# Nanobody variants against the flagellar protein FliS

The target, FliS from Lachnospiraceae: MSMVENQEKTMASNDRQDKLLMETCIKHLIQYAATIKISRGAQGDESIGRLRKIIGEMEAYWNLSDRKGRVEQFDKTLRRAVQTGRTNGVSEEQKIAAVNGLYRYASEMISAQGAEAADRIKEVQSVIRELADGWGMDKE

The starting nanobody: QLQLVESGGGLVQAGGSLRLSCTASGSTFMMGWFRQGPGKEREFVAVIMREDSSIYYVDSVKGRFTISRDNAKNTLYLQMNSLKSEDTAVYYCAANRGISNFLDYWGKGTRVTVSS

Modelled complex:
């Protein structure tokens, strides 16, 4: 493996690692939103709106749009959940992966960029608290 | 009240190495290193999770820095190799106690200066 080929592979691998983490995170946030839509109805709509917004922001920031839009996937999944009354389960490992993705995004926002980054950090904190409550994750 | 105390900063020549430590006064879920260079905003360096030991680095330090933690000692480490002048910064340890909190606790920082 040449020096140039090795460097390109390493950079592509790192980019894929971050994108995979974001994809995984978004997938599980979508399942959470579908769950609270069924369980809470209209009382969940504010939380669902925050989830939809942060998913769109993460997709844009990490340039995930080389495939079907994640906000489109969000809307479709919620419609199907309402129609069927069913959602997919989320394992403990998947819950941790979702929170790790949010932490990674918030850590990037700390590096970044003024007042908008500060607002994004607060949004992430709100979503993490929402997930911890809904999934029963934080006992400390 | 969680307290974080960093140590290990100092003056080092480019190409050199330093090892930073951060001792927490209690158990933590996530711990990480951030840094603030002269005239710059604070930036993410590396983070490690307690439950699955997942590790994430900023691109500029990948392959040169290694984060690790010893949960029995409540201590976080950052091994910094192949240091560059761009790594000159105050390095901060940050942590949370529970998954619903995000980096609520910060140390006072330890200064790293990389000279040419």
């Amino acid at each position: 493996m040449s020096m140039v080929e090795n460097q390109e592979k390493t950079m592509a691998s790192n980019d894929r690692q971050d994108k995979l983490l974001m994809e995984t995170c978004i997938k599980h946030l979508i399942q959470y939103a579908a769950t609270i839509k069924i369980s809470r109805g209209a009382q969940g709509d504010e939380s669902i709106g925050r989830l939809r917004k942060i998913i769109g922001e993460m997709e844009a920031y990490w340039n995930l749009s080389d495939r079907k839009g994640r906000v489109e996937q969000f809307d479709k999944t919620l419609r199907r959940a309402v129609q069927t009354g069913r959602t997919n389960g989320v394992s403990e490992e998947q819950k941790i992966a979702a929170v790790n993705g949010l932490y990674r995004y918030a850590s990037e926002m700390i590096s970044a960029q003024g007042a908008e980054a500060a607002d994004r950090i607060k949004e992430v904190q709100s979503v993490i608290r929402e997930l911890a409550d809904g999934w029963g994750m934080d006992k400390e | 009240q969680l307290q974080l105390v960093e140590s290990g900063g100092g003056l080092v020549q480019a190409g050199g190495s330093l090892r930073l430590s951060c001792t927490a006064s209690g158990s933590t879920f996530m711990m990480g290193w951030f840094r603030q260079g002269p005239g710059k905003e604070r930036e993410f360096v590396a983070v490690i999770m307690r439950e699955d030991s997942s590790i994430y680095y900023v691109d500029s330090v990948k392959g040169r820095f290694t984060i690790s933690r010893d949960n029995a000692k409540n201590t976080l480490y950052l091994q910094m190799n192949s240091l560059k002048s761009e790594d000159t910064a105050v390095y901060y340890c940050a942590a949370n106690r529970g998954i619903s909190n995000f980096l609520d606790y910060w140390g006072k920082g330890t200064r790293v200066t990389v000279s040419s």

The site is largely helical, spanning target Ile96 to Ser111 and extending to Leu21, Arg129 and a loop bearing Met137 and Asp138. All structures and outcomes here come from computational prediction, not measurement. Numbering is sequential along each chain, and "the parent" is the best design so far.

## 1. p.Gly98Thr

What happens when binder Gly98 gains a side chain?

p.Gly98Thr ranks better and is kept. Threonine, like glycine, only grazes target Tyr103 and Asp138. Binder Asn101 loses its backbone hydrogen bond to target Tyr103, and binder Phe102 leaves target Gln125, so the contacts do not explain the gain.

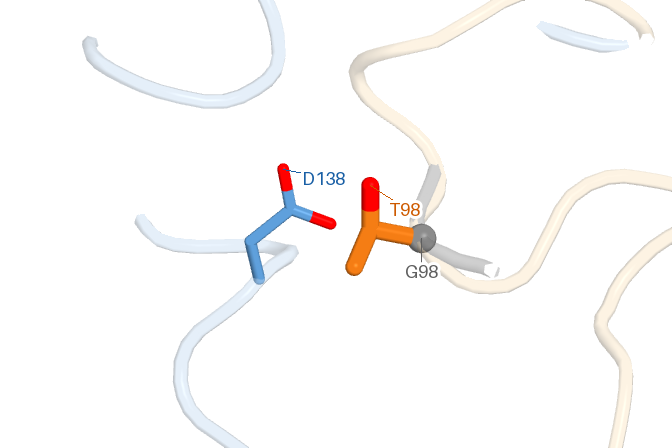
p.Gly98Thr near target Asp138, with the old residue gray, the new orange and the target blue. Each close-up shows one of several predicted models, with close polar atoms joined by dashes; some don't hold up in repeat predictions, and the text doesn't count them.

## 2. p.Phe102Glu

Can glutamate replace binder Phe102?

p.Phe102Glu is strongly disfavored by the calculation. The parent's ring lies against target Tyr103, Ala106 and Ile110, whereas the variant cannot be placed reliably. This largely nonpolar patch probably resists burying a charge.

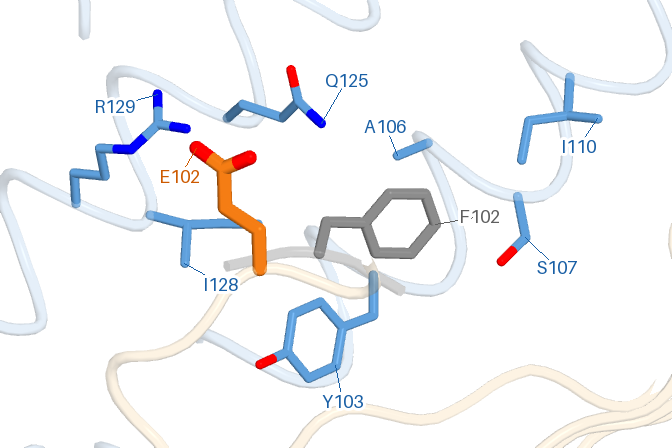
p.Phe102Glu laid onto the parent's pose, near target Tyr103, Ala106 and Ile110.

## 3. p.Ile99Val

What does shortening binder Ile99 do?

The modelled interface improves with p.Ile99Val, which is carried forward. Valine preserves the packing against target Val99 and Met137 and the backbone hydrogen bonds to target Tyr103 and Asp138. It also meets target Ala132, suggesting that the smaller side chain settles in more snugly.

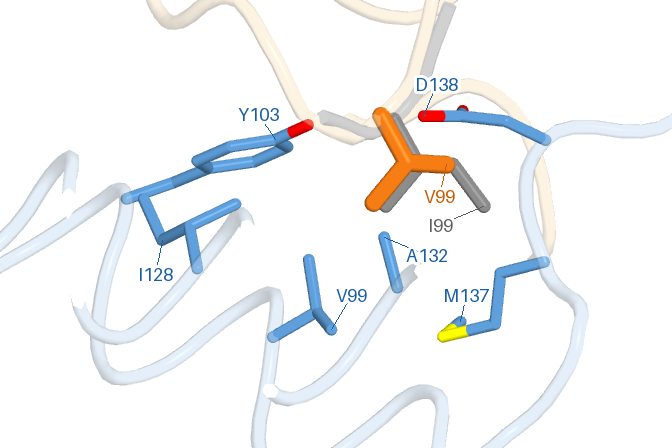
p.Ile99Val among target Val99, Ala132 and Met137.

## 4. p.Met49Trp

How does tryptophan compare with binder Met49?

p.Met49Trp ranks worse, so methionine stays. Both contact target Asn100 and Tyr103, but binder Glu51 now loses target Ile96, and the hydrogen bond to target Asn100 passes from binder Asp52 to Ser54. The rigid bulk may displace this binder loop.

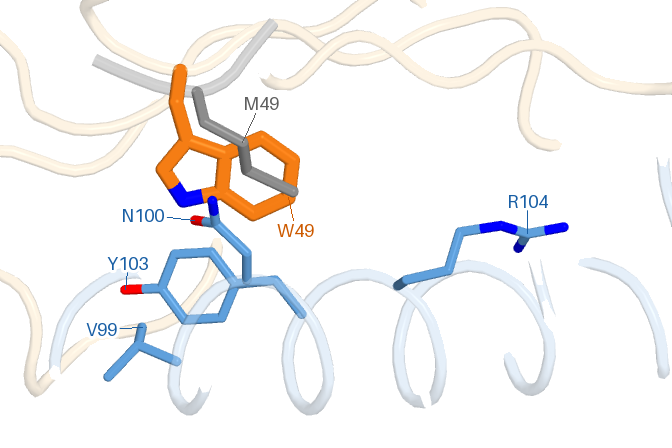
p.Met49Trp beside target Asn100 and Tyr103.

## 5. p.Leu103Lys

Does lysine suit binder position 103?

p.Leu103Lys ranks far worse and is dropped. Leucine only brushes target Ser107 and Ile110, yet the variant has no dependable pose. Such light contact leaves the size of the loss unexplained.

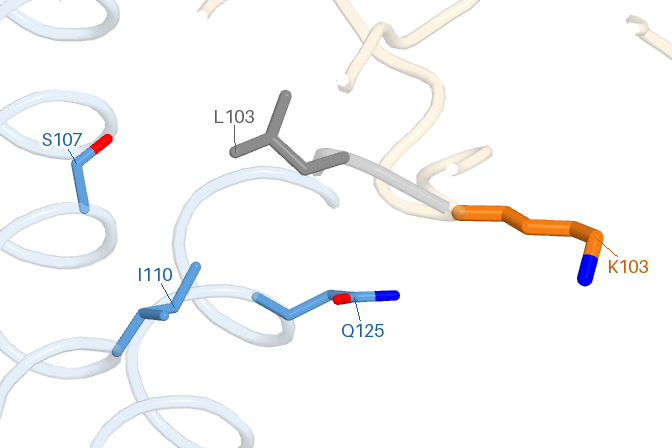
p.Leu103Lys overlaid on the parent's pose, near target Ser107 and Ile110.

## 6. p.Asn96Phe and p.Val99Asn

What if binder position 96 turns aromatic and 99 polar?

Together, p.Asn96Phe and p.Val99Asn are heavily disfavored. In the parent, Asn96 hydrogen-bonds to target Tyr103, and Val99 nestles against target Val99, Ala132 and Met137. The variant's placement is uncertain, and either a lost bond or an amide in nonpolar surroundings could be responsible.

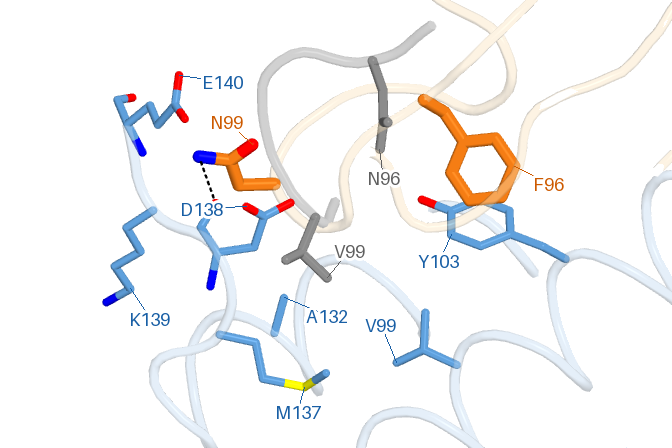
p.Asn96Phe and p.Val99Asn with target Val99, Tyr103 and Met137.

## 7. p.Asn96Leu

Can similarly sized leucine stand in for binder Asn96?

With p.Asn96Leu the modelled interface deteriorates sharply, and no convincing pose emerges. Leucine's side chain cannot hydrogen-bond to target Tyr103, suggesting that asparagine's polarity matters here.

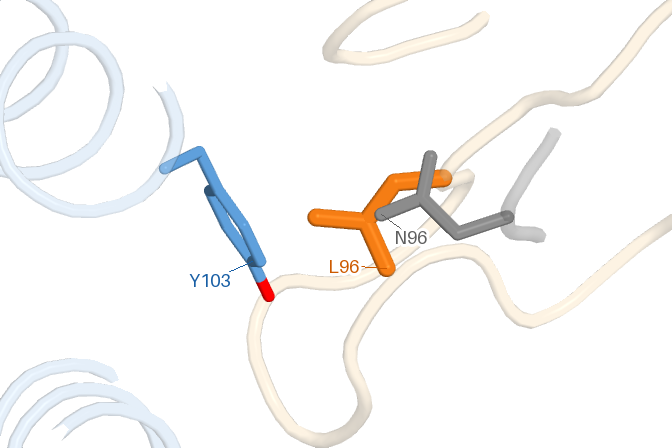
p.Asn96Leu beside target Tyr103.

## 8. p.Phe102Asp

How does aspartate fare at binder position 102?

p.Phe102Asp ranks far below the parent. It removes the ring that covers target Tyr103, Ala106, Ser107 and Ile110, leaving the docking unresolved. Like glutamate, aspartate is probably costly to strip of water.

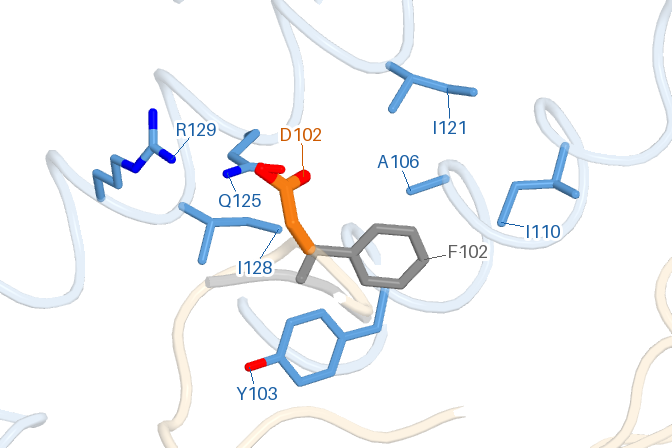
p.Phe102Asp superimposed on the parent's pose, near target Tyr103, Ala106 and Ile110.

## 9. p.Phe29Tyr and p.Met30Ala

What comes of adding a hydroxyl to binder Phe29 while trimming Met30?

The calculation strongly favors p.Phe29Tyr with p.Met30Ala, and both are kept. Each position still touches target Tyr103, while binder Thr98 gains packing against target Asp138 and binder Phe102 against target Ile128. Less bulk may let the binder sit closer, but neither edit can be credited alone.

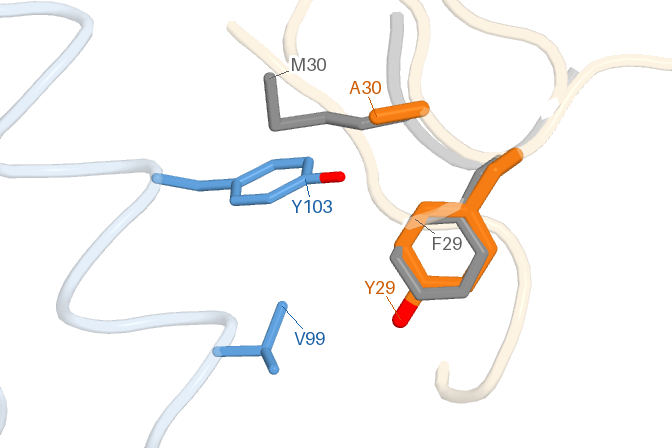
p.Phe29Tyr and p.Met30Ala near target Val99 and Tyr103.

## 10. p.Phe102Ile

Can a nonaromatic hydrophobe replace binder Phe102?

p.Phe102Ile ranks worse. Isoleucine retains target Ala106 and Ile128 but trades Tyr103, Ser107 and Ile110 for Val124 and Gln125. Elsewhere, binder Asn101 gains a hydrogen bond to target Arg129, while binder Val99 loses target Ala132. A branched chain seems to cover this patch less well than a flat ring.

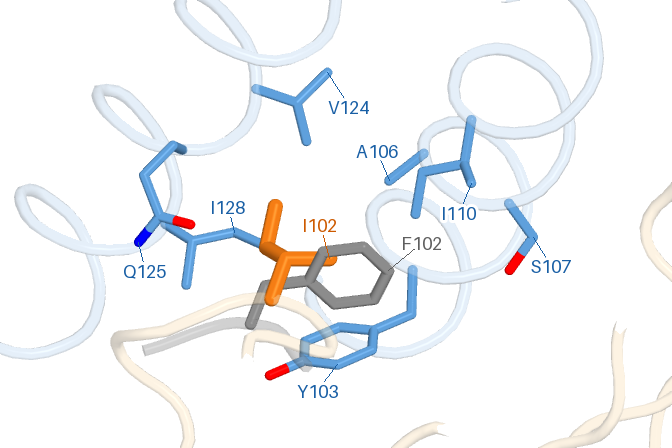
p.Phe102Ile among target Ala106, Val124, Gln125 and Ile128.

## 11. p.Phe102Trp

What about a larger aromatic there?

p.Phe102Trp is strongly disfavored, so phenylalanine remains. Tryptophan touches the same target residues and adds a backbone hydrogen bond to target Gln125. These contacts do not account for the decline, though crowding is possible.

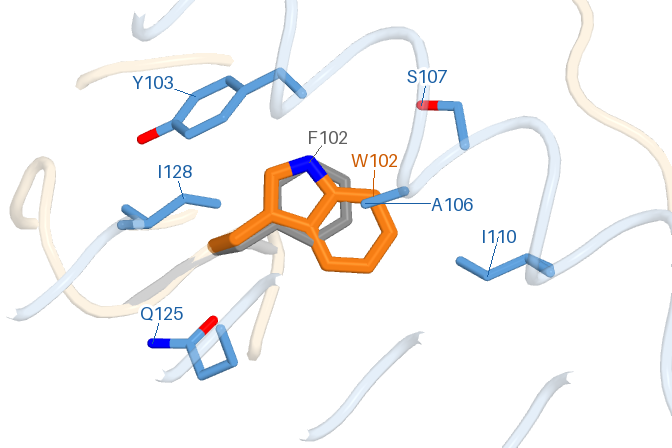
p.Phe102Trp with target Tyr103, Ile110 and Gln125.

## 12. p.Ile55Ala and p.Thr98Lys

How do alanine at binder position 55 and lysine at 98 fare together?

The variant with p.Ile55Ala and p.Thr98Lys ranks better and becomes the parent. Position 55 has no consistent target contact before or after. Lysine, like threonine, rests against target Asp138, and binder Tyr29 gains target Val99 while binder Lys62 loses target Asn14. Charge attraction to Asp138 may help, but no salt bridge appears there and the edits are not separated.

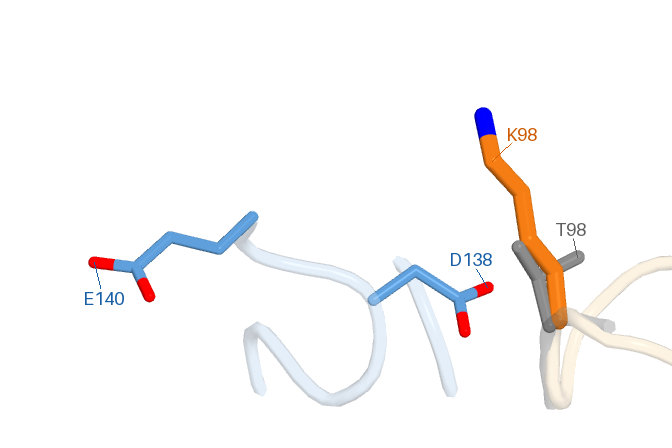
p.Thr98Lys near target Asp138 and Glu140.

## 13. p.Tyr56Leu and p.Ser100Asp

What if binder Tyr56 and Ser100 give up their hydroxyls?

The modelled interface deteriorates greatly with p.Tyr56Leu and p.Ser100Asp, and the pose is unreliable. The parent's tyrosine contacts target Leu21 and Arg104 and hydrogen-bonds to Asn100, while its serine touches target Arg129 and hydrogen-bonds to Asp138. Lost bonds, repulsion from Asp138, or both may be the cause.

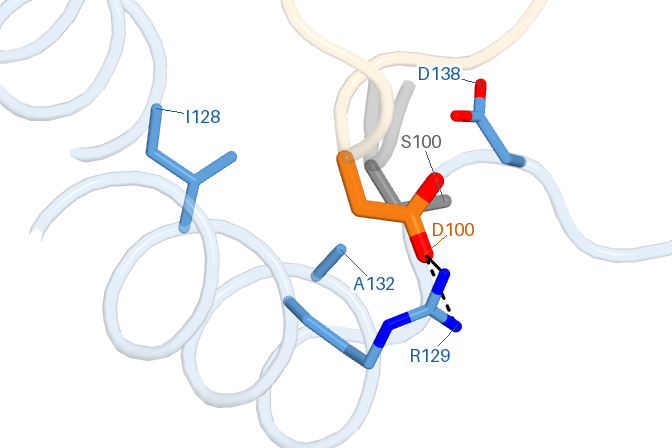
p.Ser100Asp near target Arg129 and Asp138.

## 14. p.Asn96Trp and p.Ser100Trp

Do tryptophans suit binder positions 96 and 100?

p.Asn96Trp with p.Ser100Trp ranks far worse, yielding no trustworthy placement. The original side chains hydrogen-bond to target Tyr103 and Asp138, respectively. Large rings probably cannot reproduce that geometry, though each edit's share is unknown.

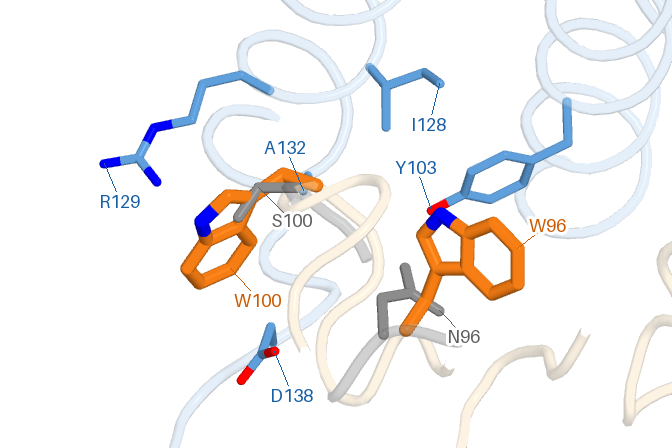
p.Asn96Trp and p.Ser100Trp with target Tyr103, Arg129 and Asp138.

## 15. p.Tyr29Ser and p.Phe102Arg

What follows when binder Tyr29 becomes serine and Phe102 arginine?

The calculation heavily disfavors p.Tyr29Ser with p.Phe102Arg and settles on no clear pose. The variant lacks both the ring against target Val99 and Tyr103 and the one spanning target Tyr103, Ile110 and Ile128. Charge at 102 is again a plausible cause, but serine may contribute.

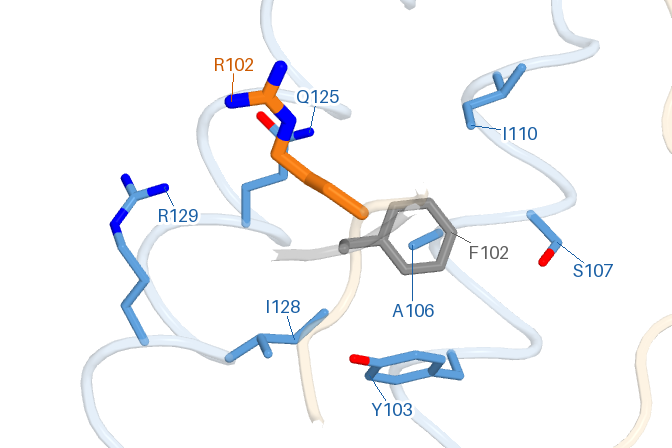
p.Phe102Arg laid onto the parent's pose, near target Tyr103, Ile110 and Ile128.

## 16. p.Asp52Gly and p.Lys98Ile

What does removing the charges of binder Asp52 and Lys98 do?

p.Asp52Gly with p.Lys98Ile ranks far worse, and the parent stands. Glycine loses the hydrogen bond to target Asn100, although binder Ser54 forms one. Isoleucine still touches target Asp138 but cannot complement its charge. Binder Tyr29, Phe34 and Phe44 lose target Val99, Ser107 and Arg104, respectively, suggesting a wider shift from either edit or both.

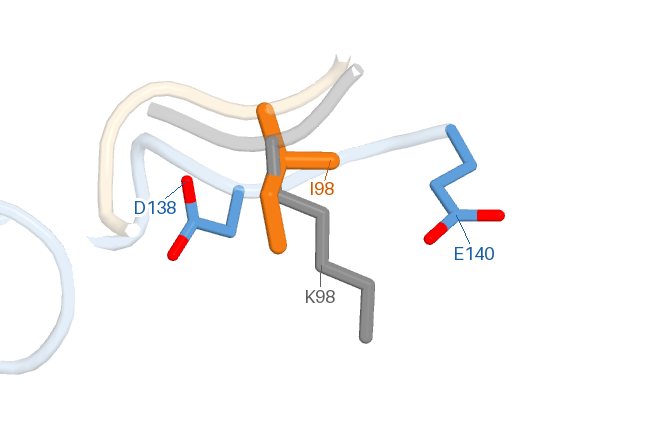
p.Lys98Ile near target Asp138 and Glu140.

## The resulting design

Variant 12 is the best overall and ranks far above the start. It carries p.Phe29Tyr, p.Met30Ala, p.Ile55Ala, p.Gly98Lys (by way of threonine) and p.Ile99Val, and its interface is predicted with confidence.

Its sequence: QLQLVESGGGLVQAGGSLRLSCTASGSTYAMGWFRQGPGKEREFVAVIMREDSSAYYVDSVKGRFTISRDNAKNTLYLQMNSLKSEDTAVYYCAANRKVSNFLDYWGKGTRVTVSS

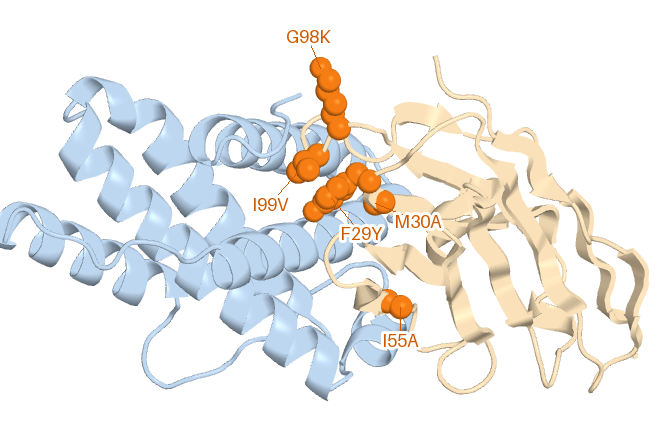
The final complex, with the target pale blue, the binder pale orange and side chains that differ from the start as orange spheres.

## What does FliS want from a binder?

The predictions favor surrounding target Tyr103, with a hydrogen bond from binder Asn96 and packing from binder Tyr29, Ala30, Met49 and Phe102. At binder position 102, which also covers target Ala106, Ile110 and Ile128, they prefer phenylalanine to every replacement tried.

Toward the target's Met137–Asp138 loop, they favor a compact hydrophobic valine at binder position 99 and retain a small hydrogen-bonding serine at 100. Binder Lys98 lies against target Asp138, while binder Asp52 and Tyr56 hydrogen-bond to target Asn100. Support for the choices at binder positions 29, 30, 52, 56 and 100, and for lysine at 98, comes only from paired edits.

On the binder, the predictions argue against charge or tryptophan at 102, hydrophobic replacements at 96, tryptophan at 49 and lysine at 103.